The target is azurin, from Pseudomonadota.

Target sequence: MFKQVLGGMALMAAFSAPVLAAECSVDIAGTDQMQFDKKAIEVSKSCKQFTVNLKHTGKLPRNVMGHNWVLTKTADMQAVEKDGIAAGLDNQYLKAGDTRVLAHTKVLGGGESDSVTFDVAKLAAGDDYTFFCSFPGHGALMKGTLKLVD

Starting minibinder sequence: SKAAEKDLKKQIRAFEQLTIQFLIGAGILLKILAKVLAAGGDNLEALKDLLKKMGEFLEDMTYDFEVAIEKIKEAEEKVKKARKTGGSPSQ

The predicted pose of the binder on its target:
């Protein structure tokens, strides 16, 4: 009788083993409704590099509903966004050589995908980071937080 | 002067893109508002959130338009300057 109970407890202990591992990438979609499908991204300190995989899940063309993924310190977002408007679509709506941009994808049209990989060493645990779309007019609706976590 | 005229065209196109995106974004937000109102009065949290987003969108777009207009004025002055200096061959 007691041997079968001990065997069941050992099986339950095996099921309690950690099955979660830190991922060093995230998938995020931009839509024809001018939205990202995520509002927060967490980056593990255990990652040396982090990859963001952007997909445009809509159908509208790049010059009408274009989306990129742009990372800045939160305090820099507004200035980067404004300076990017006149930079134009060919420059991904980002000012050339803008050092406030920590990472960015290309501007995508519907059905397109792009990835960016950046060094986690660029992030500090006490700092606030924002990701957003820099396409003119999109930043107010297409933004979220990025945090370095344990 | 061709560089100055190219810059002016870029500033005008930036303004045109802002106008298009204002209409698209406003249309999206108004469509959501109609859905929230049709669902009835029990969804006050959704209404508050939507009105906040509409306010942020309008405020951001207003500032962007002001900047774009100023950039056009600056680029127009550069074109006028370049035409005056570019029309005077050195002797």
């Amino acid at each position: 009788m007691f041997k079968q109970v001990l065997g069941g407890m050992a099986l339950m202990a095996a099921f309690s083993a950690p099955v979660l591992a830190a991922e060093c990438s995230v998938d995020i979609a931009g839509t024809d409704q001018m939205q990202f499908d995520k509002k927060a991204i967490e980056v593990s300190k255990s990652c040396k590099q982090f990859t963001v995989n952007l997909k445009h899940t809509g159908k509208l063309p790049r010059n009408v509903m274009g989306h990129n993924w742009v990372l800045t310190k939160t305090a820099d977002m507004q200035a980067v966004e404004k300076d990017g408007i006149a930079a134009g679509l060919d420059n991904q709506y980002l000012k050339a050589g803008d050092t406030r941009v920590l990472a960015h994808t290309k501007v995508l049209g519907g059905g397109e995908s792009d990835s960016v990989t950046f060094d986690v060493a660029k992030l500090a645990a006490g700092d606030d980071y924002t990701f957003f779309c820099s396409f003119p007019g999109h930043g107010a609706l297409m933004k979220g937080t990025l945090k370095l976590v344990d | 002067s061709k560089a100055a005229e190219k810059d002016l065209k870029k500033q005008i196109r930036a303004f045109e893109q802002l106008t298009i995106q204002f209409l698209i974004g406003a249309g999206i937000l108004l469509k959501i508002l109609a859905k929230v109102l049709a669902a009835g009065g029990d969804n006050l949290e959704a209404l508050k959130d939507l009105l906040k987003k509409m306010g942020e969108f309008l405020e951001d777009m207003t500032y962007d338009f002001e900047v774009a207009i100023e950039k056009i004025k600056e680029a127009e002055e550069k074109v006028k300057k370049a035409r005056k200096t570019g029309g005077s061959p050195s002797q």

Nothing was measured in the laboratory; all structures and effects on binding are a model's predictions.

## Round 1: positions 64 and 78

The replacements D64->A/K78->R, both in the binder's second helix, were predicted to boost binding. D64 had rested against the target's I85, with its negative charge near that of the target's E81. Alanine carried no charge and only grazed the target's I85 and P136. Position 78 made no lasting contact as either lysine or arginine.

The binder also shifted on the target. Its K10 formed a salt bridge with target D90, and its I20 met target V64, while its A14 left target I85. Binder Q17 exchanged hydrogen bonds to the target's Y93 and N63 backbone for one to the N63 side chain. Relief of repulsion and crowding at position 64 was a plausible cause of the gain, although neither replacement was tried alone. The pair became the baseline, the design on which further replacements were made.

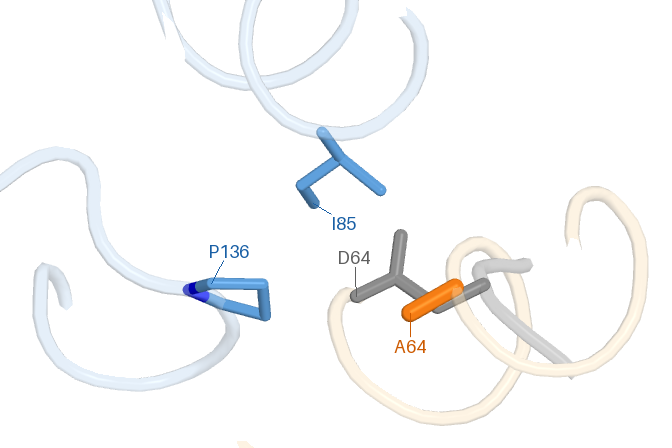
D64->A beside target I85 and P136, with the old binder laid onto the new pose, the old side chain gray, the new one orange and the target's residues blue. Only one of the repeated predictions is pictured each time, with dashes for its possible hydrogen bonds; the description keeps to bonds found in a majority of the models.

## Round 2: position 60

D60->Q, in the second helix, left predicted binding about the same. The aspartate had lain near the like charge of target E81, whereas glutamine hydrogen-bonded to E81 and to the backbone of target G137, against which it also rested. The contacts did not explain why this apparently better match brought no benefit. The baseline kept D60.

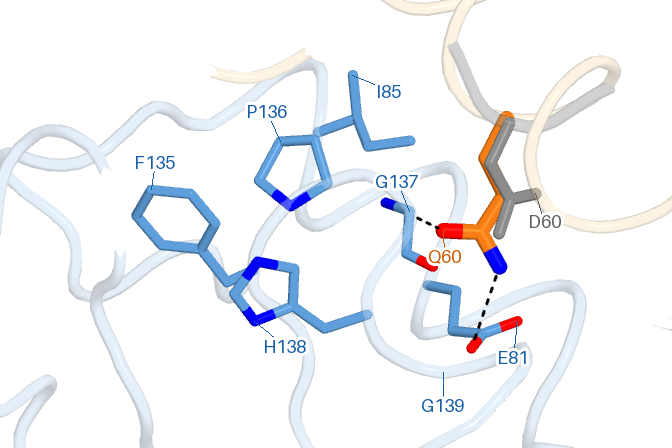
D60->Q with target E81, I85 and the stretch from F135 to G139.

## Round 3: positions 24 and 64

With I24->F/A64->M, the design was predicted to bind far worse. In the first helix, phenylalanine kept the isoleucine's contact with target V64 and added target L60. In the second, methionine pressed against the target's I85 and P136, which alanine had only brushed.

Binder Q17 regained its bond to the target's N63 backbone, but K10 lost its salt bridge, Q21 left target V64, and K71 lost a hydrogen bond to the backbone of target A86. The extra bulk may have disturbed the seating of the helices, though its cost could not be divided between the replacements. Neither was kept.

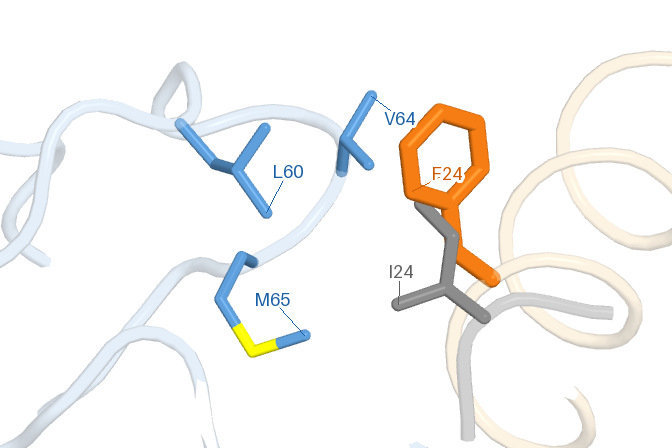
I24->F beside target L60, V64 and M65.

## Round 4: position 53

Predicted binding was essentially unchanged by K53->Q in the second helix. Lysine and glutamine both lay against target L141, suggesting that this contact did not depend on a positive charge. The baseline stood.

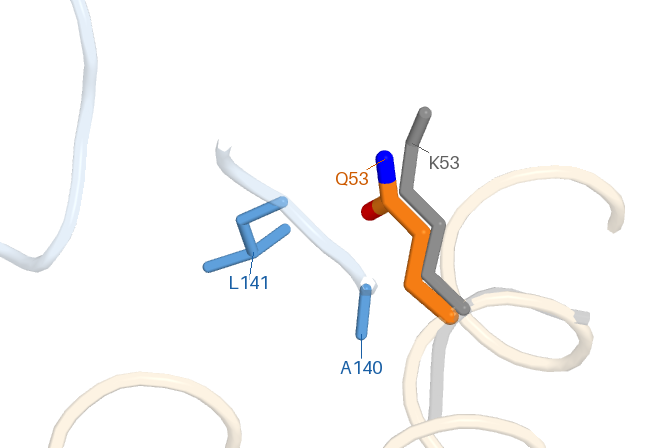
K53->Q beside target A140 and L141.

## Round 5: positions 28 and 29

The first-helix pair I28->V/L29->F was predicted to bind about as well as the baseline. Valine preserved the contact with target Q33, phenylalanine preserved the one with target L141, and each also reached target M34. This wider nonpolar contact brought no evident advantage, and the pair was set aside.

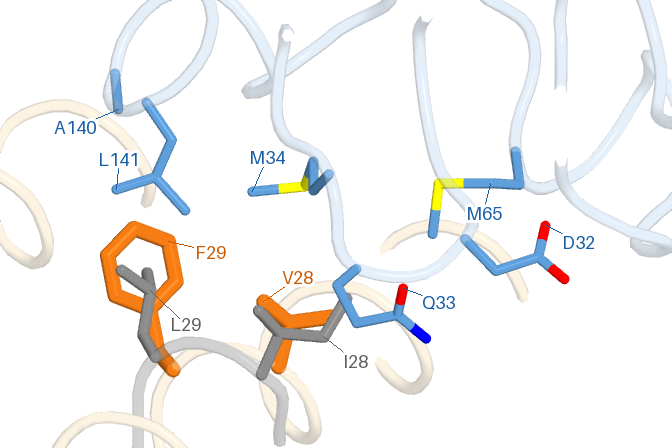
I28->V/L29->F among target residues including Q33, M34 and L141.

## Round 6: position 21

The design carrying Q21->S, in the first helix, was predicted to bind better. Glutamine had hydrogen-bonded to the backbone of target N63 while lying against the target's V64 and F135. Serine gave up that bond but retained the packing.

Nearby, binder L18 came to rest on target P136, and binder Q17 went from hydrogen bonding with target N63 to simply leaning on it. A smaller side chain may have let the helix settle more comfortably against these target loops, outweighing the lost bonds. S21 was carried into the new baseline.

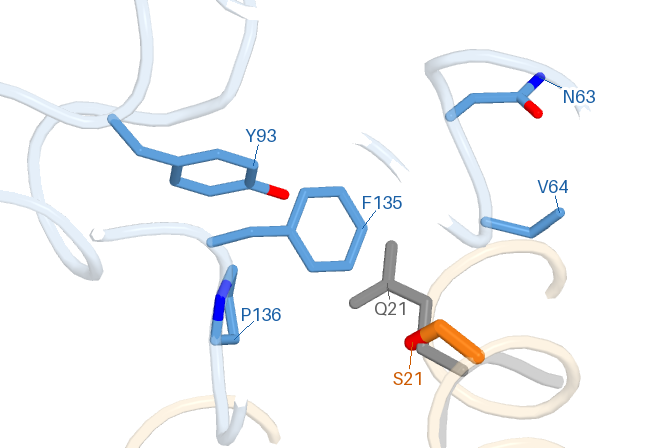
Q21->S with target N63, V64, Y93, F135 and P136.

## Round 7: position 29

L29->Y made no appreciable difference to predicted binding. Tyrosine touched target M34 as well as the leucine's partner, L141. Binder S21 gained a hydrogen bond to the target's V64 backbone, and binder K53 and E56 met target A140. However, binder L18, K53 and F57 parted from target P136, L141 and M34, respectively. Gains and losses may have cancelled, and L29 stayed.

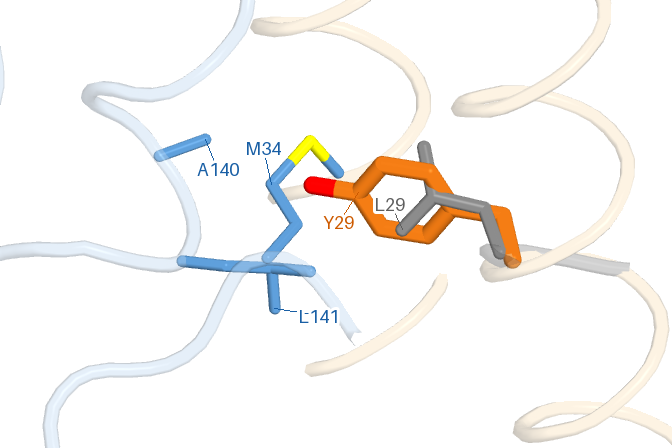
L29->Y beside target M34, A140 and L141.

## Round 8: positions 32 and 61

I32->M/M61->L was predicted neither to boost nor to diminish binding. In the first helix, M32 settled against target L141, where isoleucine had only skimmed Q35 and L141. In the second, L61 barely reached the target's P136 and G137, whereas methionine had sat against P136. Binder D60 also met target G137. Closer packing at one site may have offset looser packing at the other, and neither replacement was adopted.

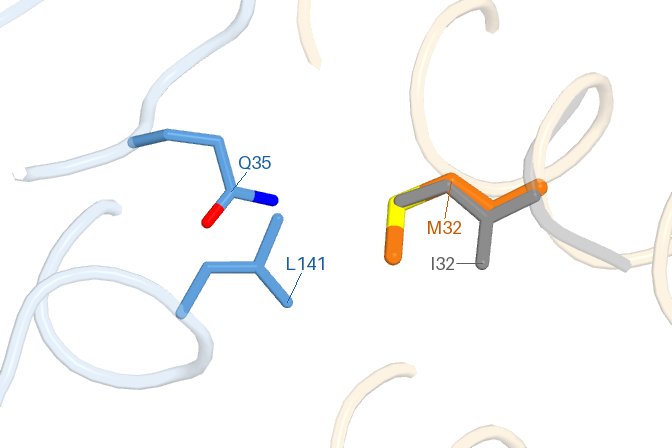
I32->M beside target Q35 and L141.

## Round 9: positions 28 and 67

Together, I28->T/V67->Y were predicted to diminish binding. Threonine kept the contact with target Q33, though with a smaller, more polar side chain. In the second helix, tyrosine stayed against target A86, as valine had, and added a hydrogen bond to its backbone.

Binder K71 lost its own bond to that backbone, the K10 salt bridge broke, and L18 left target P136, while A64 moved against target I85. The large ring may have displaced K71 and tilted the binder, but a cost from threonine could not be excluded. The baseline was retained.

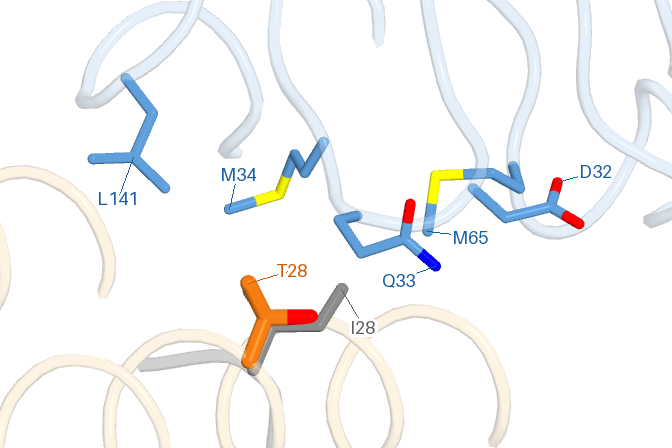
I28->T with target D32, Q33, M34, M65 and L141.

## Round 10: position 64

A64->I yielded a design predicted to bind far worse. Alanine had rested on target P136, and the branched isoleucine bore on target I85 as well. Binder Q17 and S21 gained hydrogen bonds to target N63 and the V64 backbone, and binder D60 formed a salt bridge with target K82. Against this, binder K10, L18 and F57 lost their respective contacts with target D90, P136 and M34.

Because this replacement stood alone, it gave the clearest sign that position 64 had little room, even for a nonpolar side chain facing nonpolar partners. That reading also fitted the earlier results with aspartate and methionine. Alanine was kept.

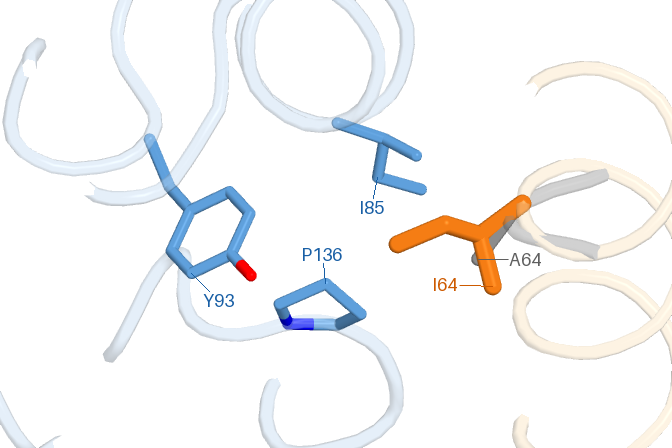
A64->I beside target I85, Y93 and P136.

## Round 11: position 17

Predicted binding held steady with Q17->L in the first helix. Leucine lay against target N63, as glutamine had, and also reached target V64. The amide therefore seemed dispensable, but the added nonpolar contact offered no clear gain, and Q17 remained.

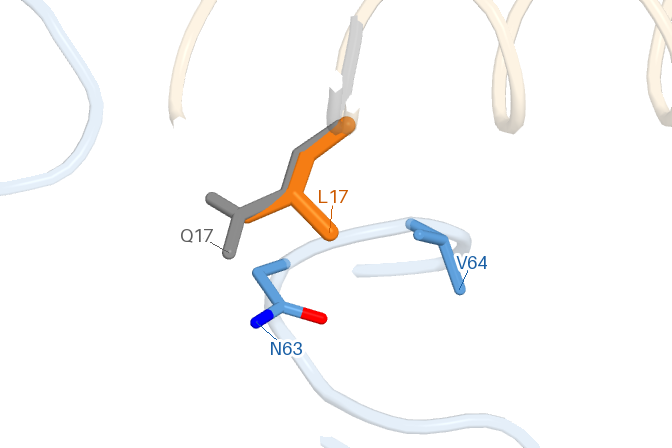
Q17->L beside target N63 and V64.

## Round 12: position 29

The L29->I variant was predicted to bind much like the baseline. Moving the side chain's branch point exchanged contact with target L141 for contact with target M34. One nonpolar partner apparently served as well as the other, and the replacement was not kept.

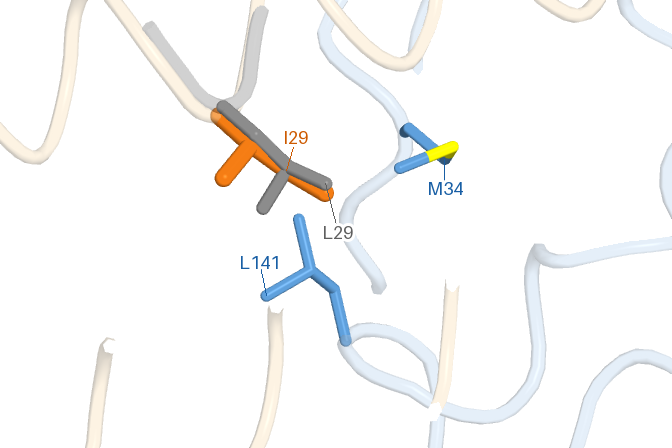
L29->I beside target M34 and L141.

## Round 13: position 29

L29->M had little effect on predicted binding and was not carried forward. The flexible methionine rested on target L141 just as leucine had. Alongside the phenylalanine, tyrosine and isoleucine variants, this suggested a site that accepted hydrophobic side chains of many shapes.

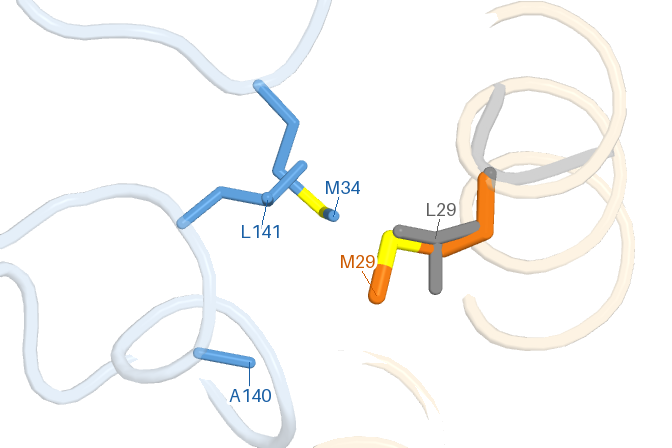
L29->M with target M34, A140 and L141.

## Round 14: position 17

Q17->D was predicted to leave binding about where it was. Aspartate maintained the glutamine's contact with target N63 and added a hydrogen bond to it. Such a bond may only repay the cost of drawing water away from a charged group. The baseline did not change.

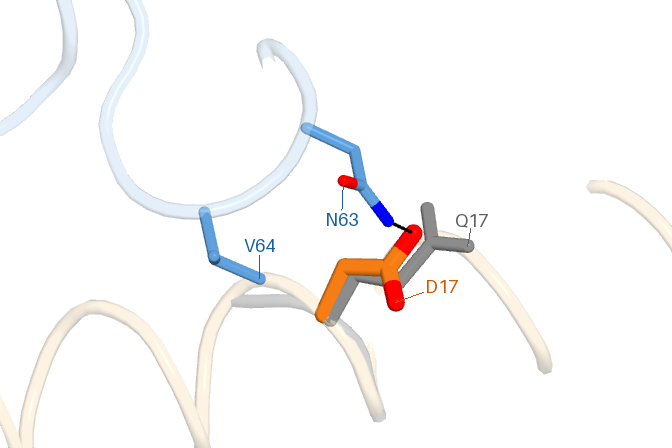
Q17->D beside target N63 and V64.

## Round 15: position 60

With D60->E, predicted binding was comparable to that of the baseline. The longer acid gave up contact with target I85 to lie against target G137 and hydrogen-bond to its backbone, but it remained near the like charge of target E81. The exchange appeared even, and D60 was retained.

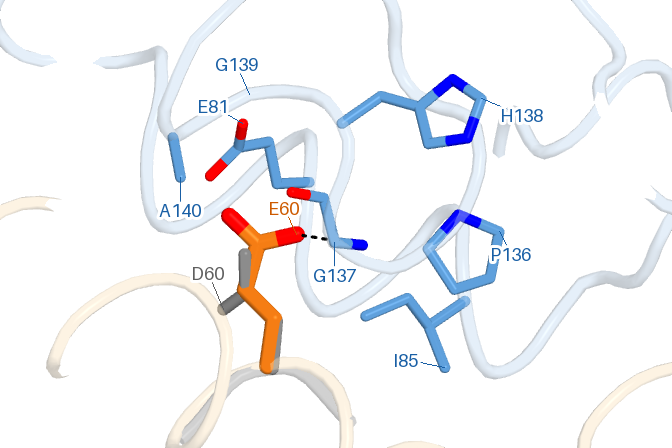
D60->E with target E81, I85 and the stretch from P136 to A140.

## Round 16: positions 17 and 60

The combination Q17->D/D60->Q produced no clear change in predicted binding. D17 again hydrogen-bonded to target N63. Q60 kept the contact with target I85, replaced the repulsion from target E81 with a hydrogen bond, and both touched target G137 and bonded to its backbone. Replacements that had been neutral separately were thus neutral together, and neither entered the baseline.

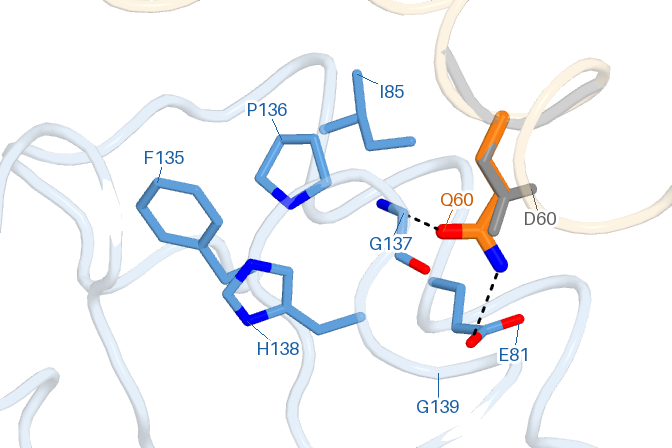
D60->Q among target residues including E81, I85 and G137.

## Round 17: position 60

The D60->S design was predicted to bind about as well as the baseline. Serine shed both the unfavorable charge near target E81 and the contact with target I85, and hydrogen-bonded to the backbone of target G137. Binder M61 also came against G137. Neither charge nor length seemed decisive at position 60, and serine was not adopted.

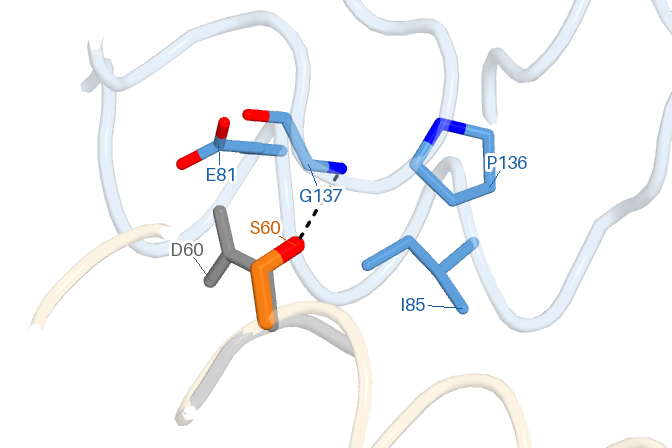
D60->S beside target E81, I85, P136 and G137.

## Round 18: positions 17 and 53

Q17->A/K53->M left predicted binding essentially unaltered. Alanine still touched target N63, and methionine took the lysine's place against target L141. Binder S21 gained a hydrogen bond to the target's V64 backbone while losing contact with target F135. The original polar groups at positions 17 and 53 appeared to contribute little, and the baseline stood.

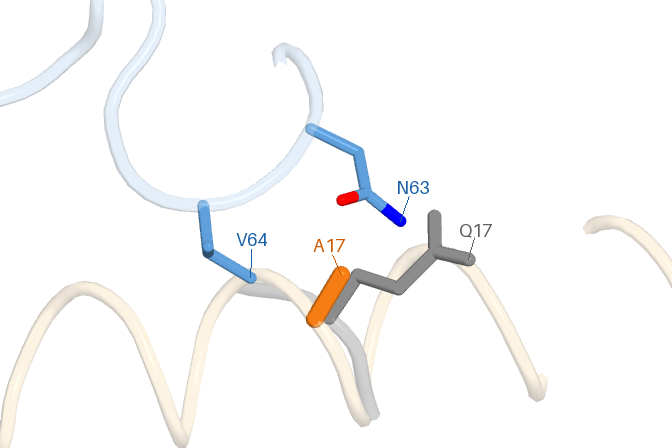
Q17->A beside target N63 and V64.

## The best design and what the predictions favor

The best design was the baseline established in round 6. It carried Q21->S/D64->A/K78->R and was predicted to bind far better than the starting minibinder, with a confidently modelled interface.

Final sequence: SKAAEKDLKKQIRAFEQLTISFLIGAGILLKILAKVLAAGGDNLEALKDLLKKMGEFLEDMTYAFEVAIEKIKEAEERVKKARKTGGSPSQ

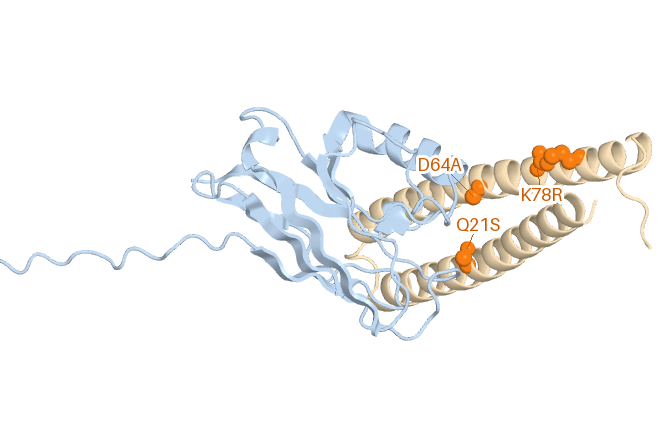
The whole final complex, with azurin pale blue, the binder pale orange and the side chains changed by Q21->S/D64->A/K78->R as orange spheres.

The predictions favored a largely nonpolar face spread over two binder helices. On the first, L18 met target P136, I20 and I24 covered target V64, I24 also reached target L60, and I28 and L29 met target Q33 and L141. On the second, F57 lay against target M34 and G137, M61 against P136, Y63 against K82 and I85, and V67 against A86. Binder K10 and E56 added salt bridges to target D90 and K143, and binder K71 bonded to the target's A86 backbone. The K10 bridge vanished in every variant predicted to bind worse, although it may have been a marker of favorable seating rather than its cause.

Binder positions 17, 53 and 60 tolerated varied chemistry, and position 29 accepted each hydrophobic or aromatic side chain tried. Extra hydrogen bonds or packing at these sites brought no predicted gain. Aromatic residues at 24 and 67 and threonine at 28 warranted caution, though each was tried only as part of a pair.

Above all, the predictions favored small side chains where the helices faced the target's F135 and P136: serine at binder position 21 and alanine at 64. They argued against an acid at 64, near target E81, and most strongly against added bulk at that position.